The starting design is a 63-residue minibinder with three helices, set against a NERD domain-containing protein from an unclassified member of the Elusimicrobiota. The structures and binding effects described here may be plausible, but all are computed and none is measured.

Target sequence: MARGRGQGWEEKTQHPVFAKYLQNQGFEFFHELPINIDIFRNHAKRSRIDFVVVHPQCLELVECKNGFHPSYQLAQAIGALLVYRSLILIESNYPEIIPKRNIIRLSICTINGYKSEKGNDEWTDAHDKLIRNIEKTIHENIGVYLVQPKSEKKATKQYWNNIKCQKVVVHK

Starting design: MKVKSYTYKGLLELVQRKGNRGEISEKTLRNLLRIFENDDPRDSPEKEKTSKEMIKFLKEKLA

This is the structural model for those sequences.
Amino acid sequence: MARGRGQGWEEKTQHPVFAKYLQNQGFEFFHELPINIDIFRNHAKRSRIDFVVVHPQCLELVECKNGFHPSYQLAQAIGALLVYRSLILIESNYPEIIPKRNIIRLSICTINGYKSEKGNDEWTDAHDKLIRNIEKTIHENIGVYLVQPKSEKKATKQYWNNIKCQKVVVHK
Amino acid sequence: MKVKSYTYKGLLELVQRKGNRGEISEKTLRNLLRIFENDDPRDSPEKEKTSKEMIKFLKEKLA
Repeated sequence: MARGRGQGWEEKTQHPVFAKYLQNQGFEFFHELPINIDIFRNHAKRSRIDFVVVHPQCLELVECKNGFHPSYQLAQAIGALLVYRSLILIESNYPEIIPKRNIIRLSICTINGYKSEKGNDEWTDAHDKLIRNIEKTIHENIGVYLVQPKSEKKATKQYWNNIKCQKVVVHK
Repeated sequence: MKVKSYTYKGLLELVQRKGNRGEISEKTLRNLLRIFENDDPRDSPEKEKTSKEMIKFLKEKLA
């Protein structure tokens, strides 16, 4: 799969930036939490939830996606989150380890870059409208966090070395 | 109060602490063992080492 940010960018850059954002907000969280998805059978490799954020009244599951936003990648992220929530609710993985919450909210963490020669990394109104329509279809609120450069300069190595995360869409 | 973030190593330390205090049921210990015994080809050498330590701890508690 082509990309504008090289192999391993999610692990080396996006995840640390989001983790720092969570730390700055004072949230307790699990990063890359292993989860067993083989309840249907016997040989799925284990999966990992990118982030499980502990809030006073809910858990927030966050799936991180790097950059290229064809609709199937967004759908994959949302599908994964729905599966992960179901697995946590049946208490098959971590009941005494993760604080128990009756409400489990779903979010994506993706990117908002500026236009670049390798593709369009920009998060636009069309992406917002798609999320809102998905929310209506599945009757679920979906949070959105964006990892983005602090500068509007073209996508270069320096451009992605100075980035931040922000929450764009808030639950409720 | 300190902000708690749990990577693989942090999760290992949390499980060790709770397990040594008897706060983890046998069912959950078995479920954790099954999770960590599954292969994950994306694991770095550090995560692989931590997973092996988790498995060792869980087996000791289940013995």

The binder's N-terminal stretch runs along a target strand, with Lys4 and Tyr6 making backbone hydrogen bonds to the target's Phe29 and His31. From helix 1, Leu11, Leu14 and Val15 cover a greasy patch formed by target Phe30 and Ile97. Helix 2 lies across the target loops around Pro34 and Tyr94, and near its start the binder's Ser25 and Thr28 hydrogen bond to target Glu96. Further along, binder Asp40 and Asp43 form salt bridges with target Arg48, and binder Lys47 forms one with target Glu32. Each mutant is built on the incumbent, the best design so far, and judged against it.

Y8W is predicted to be beneficial. In helix 1 of the binder, Tyr8 rests against the target's Glu32, Pro34 and Arg48. Tryptophan keeps the proline and arginine contacts and adds a hydrogen bond to the backbone of Glu32. The indole probably suits this spot because it offers both a broad face for those side chains and an NH for a backbone carbonyl. This mutant becomes the incumbent.

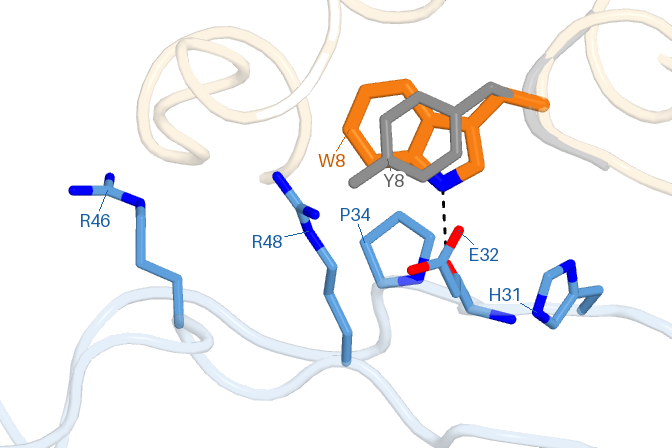
Y8W beside target Glu32, Pro34 and Arg48, with the old side chain in gray, the new one in orange and the target's residues in blue. Throughout, dashed lines are the polar contacts of just the one model drawn; the description keeps to bonds found in a majority of the models.

N31A is predicted to be neutral. Binder Asn31, in helix 2, only grazes target Asn93, and alanine does the same, so the amide seems to contribute little. Elsewhere, binder Lys18 reaches target Glu96 and binder Asp43 pairs with target Arg46, to no net advantage. The incumbent stays.

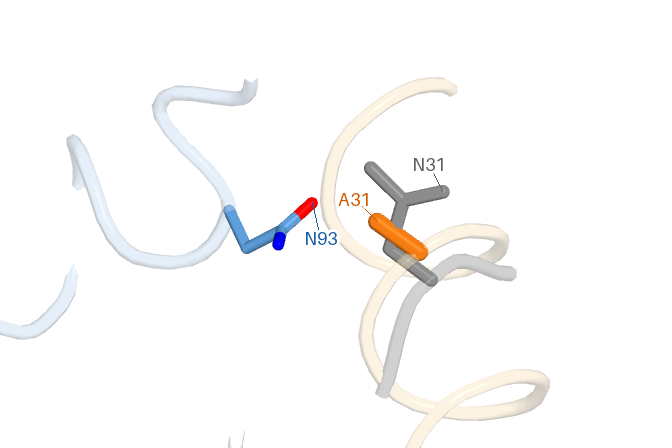
N31A next to target Asn93.

Together, L32F, I35L and P41Q are predicted to be deleterious. In helix 2, phenylalanine keeps the contact that binder Leu32 has with target Tyr94 and extends to target Ile97. Leucine at binder position 35 holds on to the target's Ile35, Asn36 and Tyr94 but lets go of its Pro34 and Asn93, while the loop residue at 41 remains marginal. The binder's Leu14 and Thr28 also lose their contacts with target Ile97 and Pro95, respectively. The reshaped helix face may fit less snugly, though no single swap can be blamed, and the set is dropped.

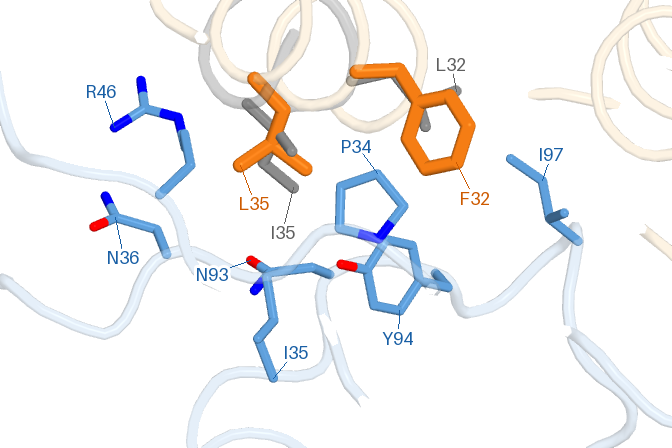
I35L and L32F among the target's Pro34, Ile35, Asn36, Tyr94 and Ile97.

The prediction for I35T is neutral. Threonine branches at the beta carbon as isoleucine does, and it preserves most of this binder residue's contacts, with the target's Pro34, Ile35, Asn36 and Tyr94. It gives up target Asn93 and gains a hydrogen bond to Tyr94. The new bond plausibly offsets the smaller nonpolar surface. The incumbent keeps its isoleucine.

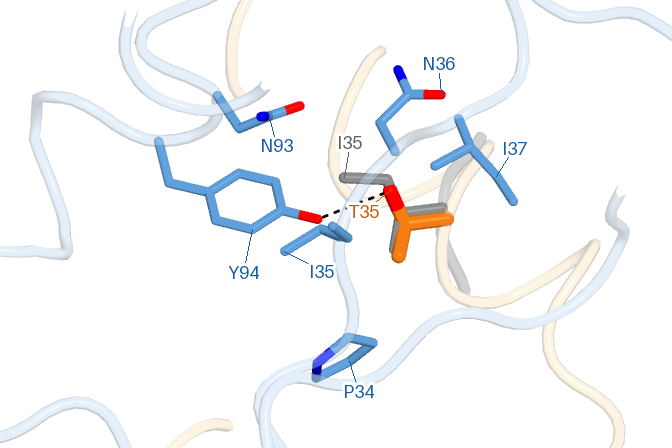
I35T with the target's Pro34, Ile35, Asn36, Asn93 and Tyr94.

The mutant carrying L14W, D39L and D40N is predicted to be strongly deleterious, and it has no reliable placement on the target. In the incumbent, Leu14 sits against target Phe30 and Ile97, while the loop residues Asp39 and Asp40 hold target Arg48 through a salt bridge and a backbone hydrogen bond. The swaps put a bulky ring into the nonpolar patch and remove negative charge from beside the arginine. Either change could be responsible, and none of the swaps is kept.

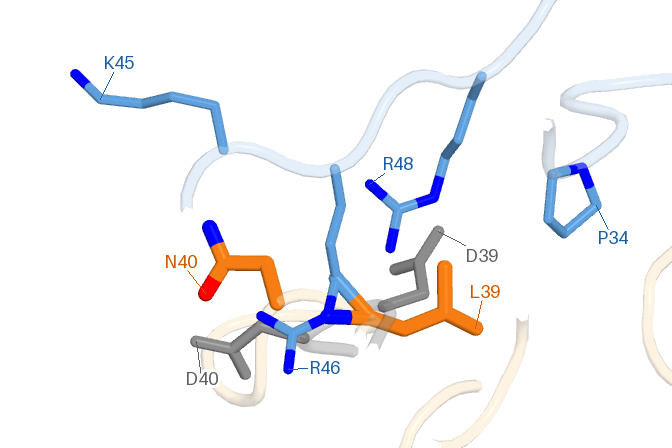
D39L and D40N near target Arg46 and Arg48.

P41F on its own is predicted to be deleterious. The binder's Pro41 makes only glancing contact with target Arg48, and phenylalanine gets no further, so the contacts do not explain the result. Proline restricts the backbone, and one possibility is that it helps shape the loop that presents the neighbouring aspartates. Pro41 is retained.

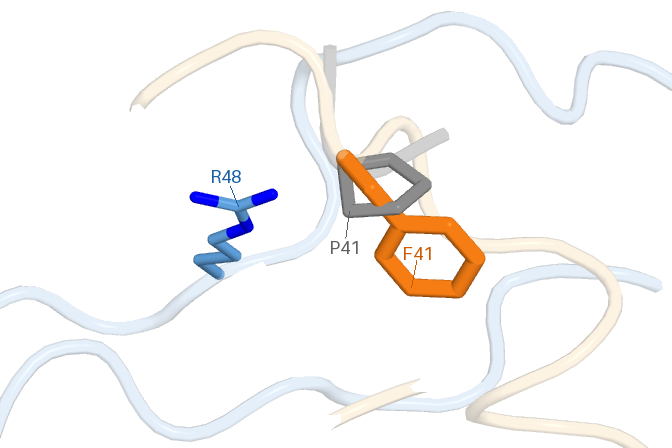
P41F beside target Arg48.

Combining F36S, D43F and K47D is predicted to be severely deleterious, leaving the binding mode uncertain. Binder Phe36 in helix 2 covers target Pro34, and serine is too small to do likewise. Binder Asp43 and Lys47 complement the target's Arg48 and Glu32, whereas the mutant removes the first charge and reverses the second. Each swap disturbs an existing interaction, so their shares of the damage cannot be separated. The incumbent is unchanged.

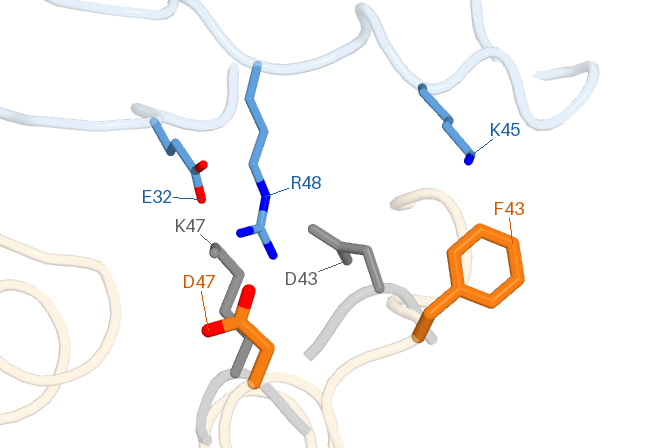
K47D and D43F facing target Glu32 and Arg48.

Y6L with K18Y and R34N is also predicted to be strongly deleterious, and no dependable pose emerges. In the incumbent, Lys18 only brushes target Glu96 and Ile97, and Arg34 only brushes target Asn36. Binder Tyr6 is much more involved, lying against target Glu28 and Phe30 while its backbone pairs with the strand. That makes Y6L the natural suspect, although this mutant does not isolate it. All three swaps are discarded.

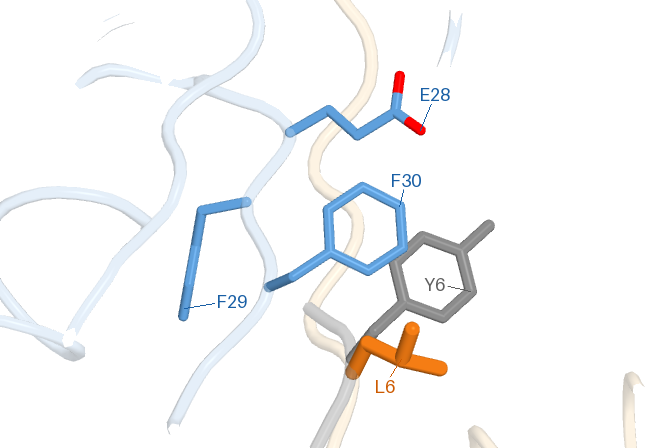
Y6L over target Glu28, Phe29 and Phe30.

For T7D, the predicted effect is beneficial. Binder position 7, just before helix 1, has only a faint contact with target His31 as either threonine or aspartate. The visible gains are remote: binder Asp43 forms a salt bridge with target Arg46, and binder Lys47 settles against target Arg48. Aspartate is good at capping the N-terminal end of a helix, so it may act by steadying the binder, but the local contacts offer no explanation. The swap joins Y8W in the incumbent.

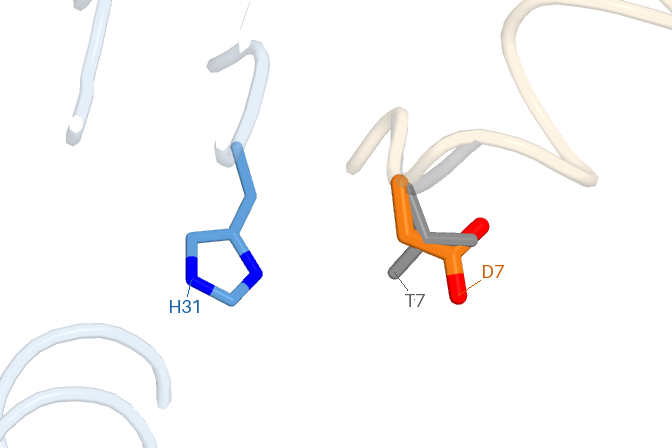
T7D next to target His31.

Y6H, F36M and D40S are jointly predicted to be deleterious. Histidine at binder position 6 maintains the strand pairing, touches target Glu28, Phe29 and Phe30, and adds a hydrogen bond to Glu28. Methionine still meets target Pro34 as Phe36 did. Serine, however, lacks the backbone hydrogen bond between binder Asp40 and target Arg48, and binder Lys47 loses its close packing with target Glu32 and Arg48. A looser hold around the arginine is a reasonable reading, though the smaller side chains at 6 and 36 may also matter. The mutant is set aside.

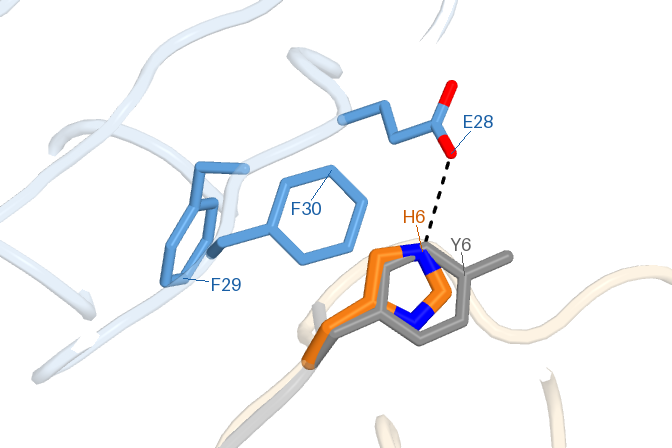
Y6H with target Glu28, Phe29 and Phe30.

L11F is predicted to have a deleterious effect. Binder Leu11 in helix 1 contacts target Phe30, and phenylalanine additionally reaches the target's Leu33, Tyr94 and Ile97. Touching more residues need not mean fitting better: the rigid ring may crowd the patch and shift the binder, which would be consistent with binder Lys47 slipping off target Arg48. Leucine stays.

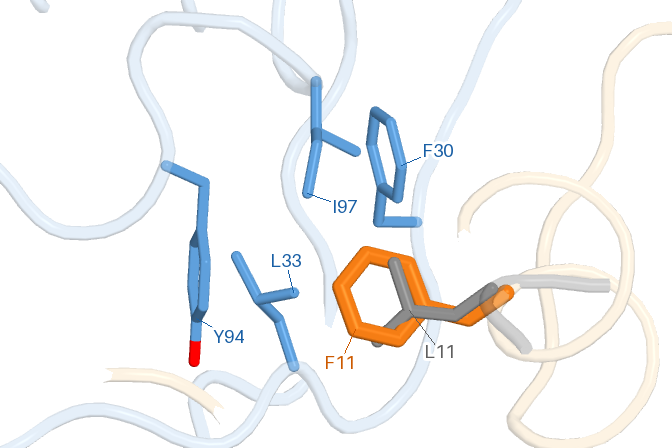
L11F among target Phe30, Leu33, Tyr94 and Ile97.

T28V is predicted to be neutral. Binder Thr28, early in helix 2, leans on target Pro95 and Glu96 and hydrogen bonds to the glutamate. Valine has nearly the same shape and keeps the packing without that bond, while the backbone of binder Ser25 picks up a hydrogen bond to Glu96. The threonine hydroxyl therefore appears dispensable when the shape is preserved. With nothing gained overall, the incumbent keeps Thr28.

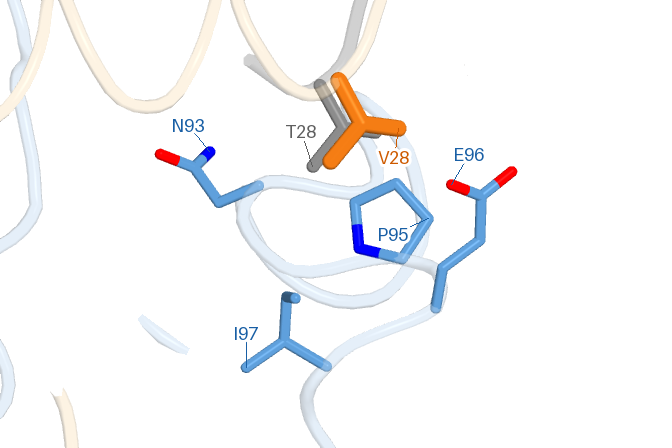
T28V against target Pro95 and Glu96.

As a group, V3E, S5G and L32I are predicted to be beneficial. Near the binder's N-terminus, glutamate gives up the contact between Val3 and target Gln23, and glycine keeps only a trace of the contact between Ser5 and target Phe29. Isoleucine at binder position 32 meets target Tyr94 just as leucine does. The additions lie elsewhere, with binder Lys4 now against target Phe27 and binder Arg34 in a salt bridge with target Glu91. A small reseating of the binder could account for this, but no one swap can be credited. All three pass into the incumbent.

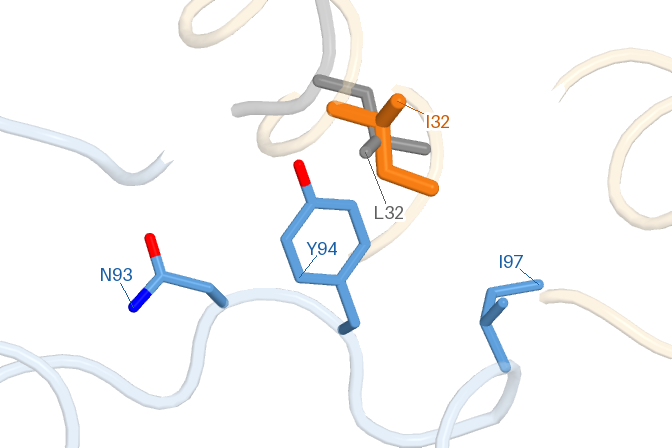
L32I beside target Asn93, Tyr94 and Ile97.

Y6F is predicted to be strongly deleterious, to the point that the binder can no longer be placed with confidence. The swap removes only the hydroxyl of binder Tyr6, whose ring lies against target Glu28 and Phe30. Its hydrogen bonds to the target's strand are made by the backbone, so the contacts do not account for so large an effect. A polar group may be needed beside Glu28, which would fit the histidine-bearing mutant keeping a pose while the leucine-bearing one does not, though both carry other swaps. Tyrosine is retained.

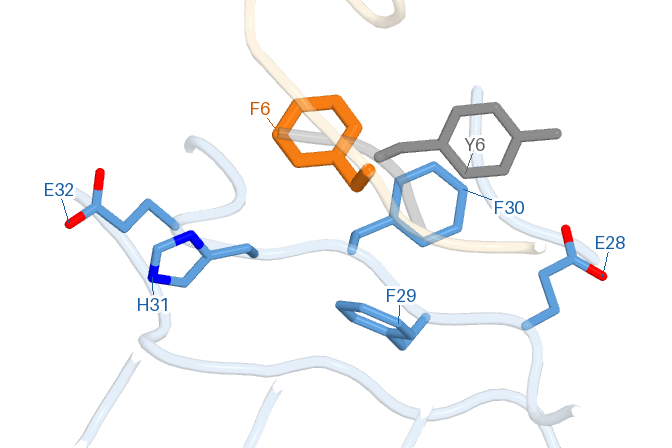
Y6F along the target segment from Glu28 to Glu32.

A deleterious effect is predicted for D7Q. Like the aspartate it replaces, glutamine scarcely meets target His31, and the only change is that binder Lys47 comes away from target Arg48. Glutamine is uncharged and a poorer helix cap, so the result agrees with an indirect role for binder Asp7, through either charge or capping. Asp7 remains.

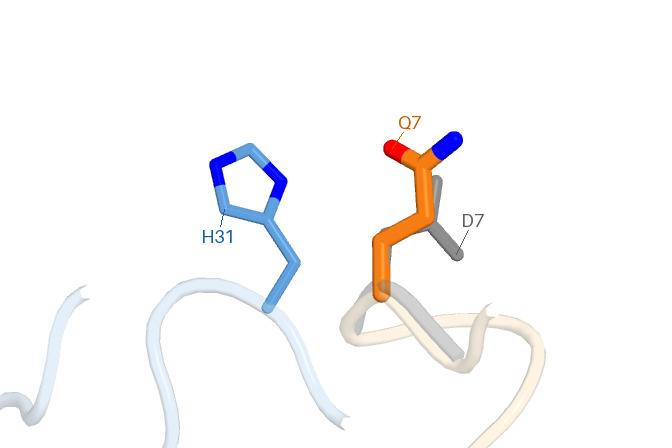
D7Q next to target His31.

T28D is predicted to be severely deleterious, with no trustworthy model of the complex. Where binder Thr28 rests on target Pro95 and hydrogen bonds to target Glu96, aspartate would bring one carboxylate up against another. Since valine is tolerated here, loss of the hydrogen bond is an unlikely cause by itself. Charge repulsion, perhaps with the loss of the branched shape, is the better inference. The swap is rejected.

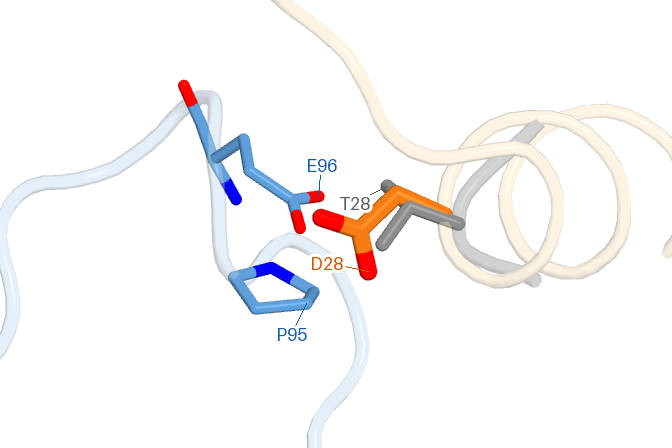
T28D laid onto the earlier design's pose, with target Pro95 and Glu96.

The predicted effect of S25V is strongly deleterious, and the pose again becomes uncertain. Binder Ser25 sits in the loop leading into helix 2 and hydrogen bonds to target Glu96. Valine has no hydroxyl to offer and places a bulkier, nonpolar group beside the charge. Serine may also cap the helix, so the cost could fall on the binder's fold as well as the interface. The incumbent keeps Ser25.

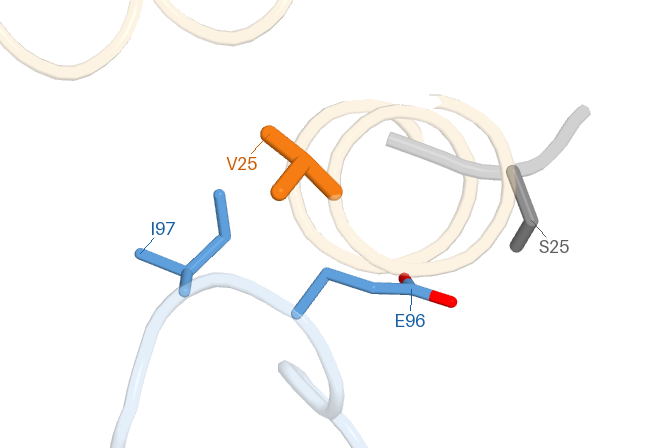
S25V laid onto the earlier design's pose, with target Glu96 and Ile97.

Y6N, R42E and K47E in combination are predicted to be deleterious. Asparagine at binder position 6 preserves the strand pairing and the contact with target Phe30, and it bonds to the backbone of target Phe29, but it loses target Glu28. Binder position 42 goes from no lasting contact to a slight one with target Arg48. Glutamate at binder position 47 trades the salt bridge to target Glu32 for one to Arg48, while binder Asp39 and Asp40 lose their bonds to that arginine. The extra acid may simply displace existing partners, although the missing tyrosine ring could matter as much. These swaps are not adopted.

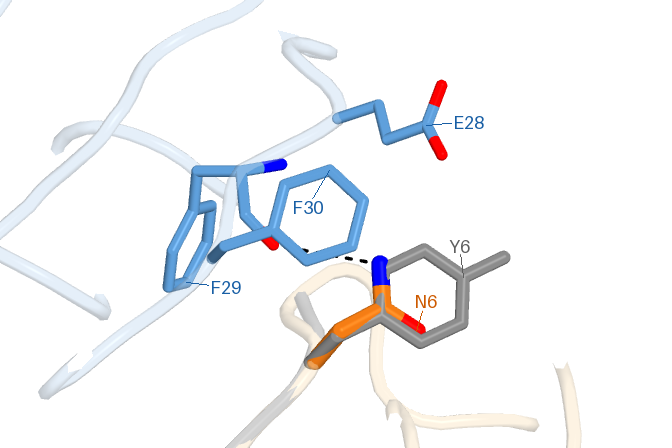
Y6N over target Glu28, Phe29 and Phe30.

The best design overall carries V3E, S5G, T7D, Y8W and L32I. It is predicted to bind far better than the starting design, and its interface is modelled with confidence.

Final design: MKEKGYDWKGLLELVQRKGNRGEISEKTLRNILRIFENDDPRDSPEKEKTSKEMIKFLKEKLA

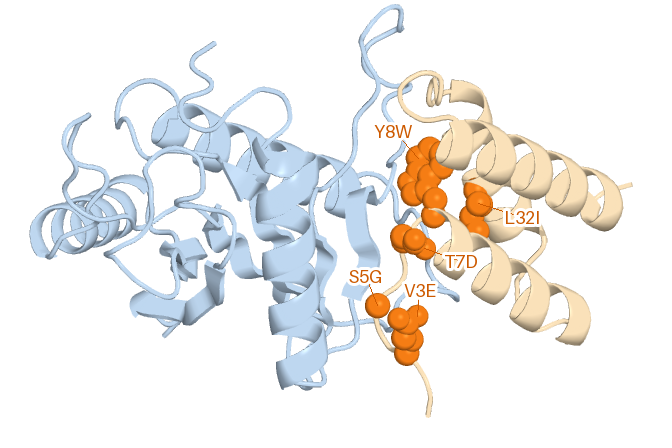
The whole final complex, with the target in pale blue, the binder in pale orange and the side chains that differ from the start as orange spheres.

For this target, the predictions favor a binder that pairs its backbone with the strand at target Phe29 and His31, using tyrosine at binder position 6, aspartate at 7 and tryptophan at 8 to reach the target's Glu32 backbone, Pro34 and Arg48. Over target Phe30 and Ile97 they favor moderate aliphatic side chains, namely the binder's Leu11, Leu14 and Val15. Against the target's Pro34 and Tyr94, the favored binder residues are isoleucine at 32, isoleucine or threonine at 35 and phenylalanine at 36, though the evidence at 32 and 36 comes only from combined swaps. Target Glu96 is best met by serine at binder position 25 and an uncharged, branched residue at 28. The binder's Asp39, Asp40 and Asp43 gather around target Arg46 and Arg48, with Pro41 in the same loop and Lys47 paired with target Glu32. The predictions argue against phenylalanine at binder positions 6, 11 or 41, glutamine at 7, valine at 25 and an acid at 28, and, less certainly, against stripping the aspartates from the loop that holds the target's arginines.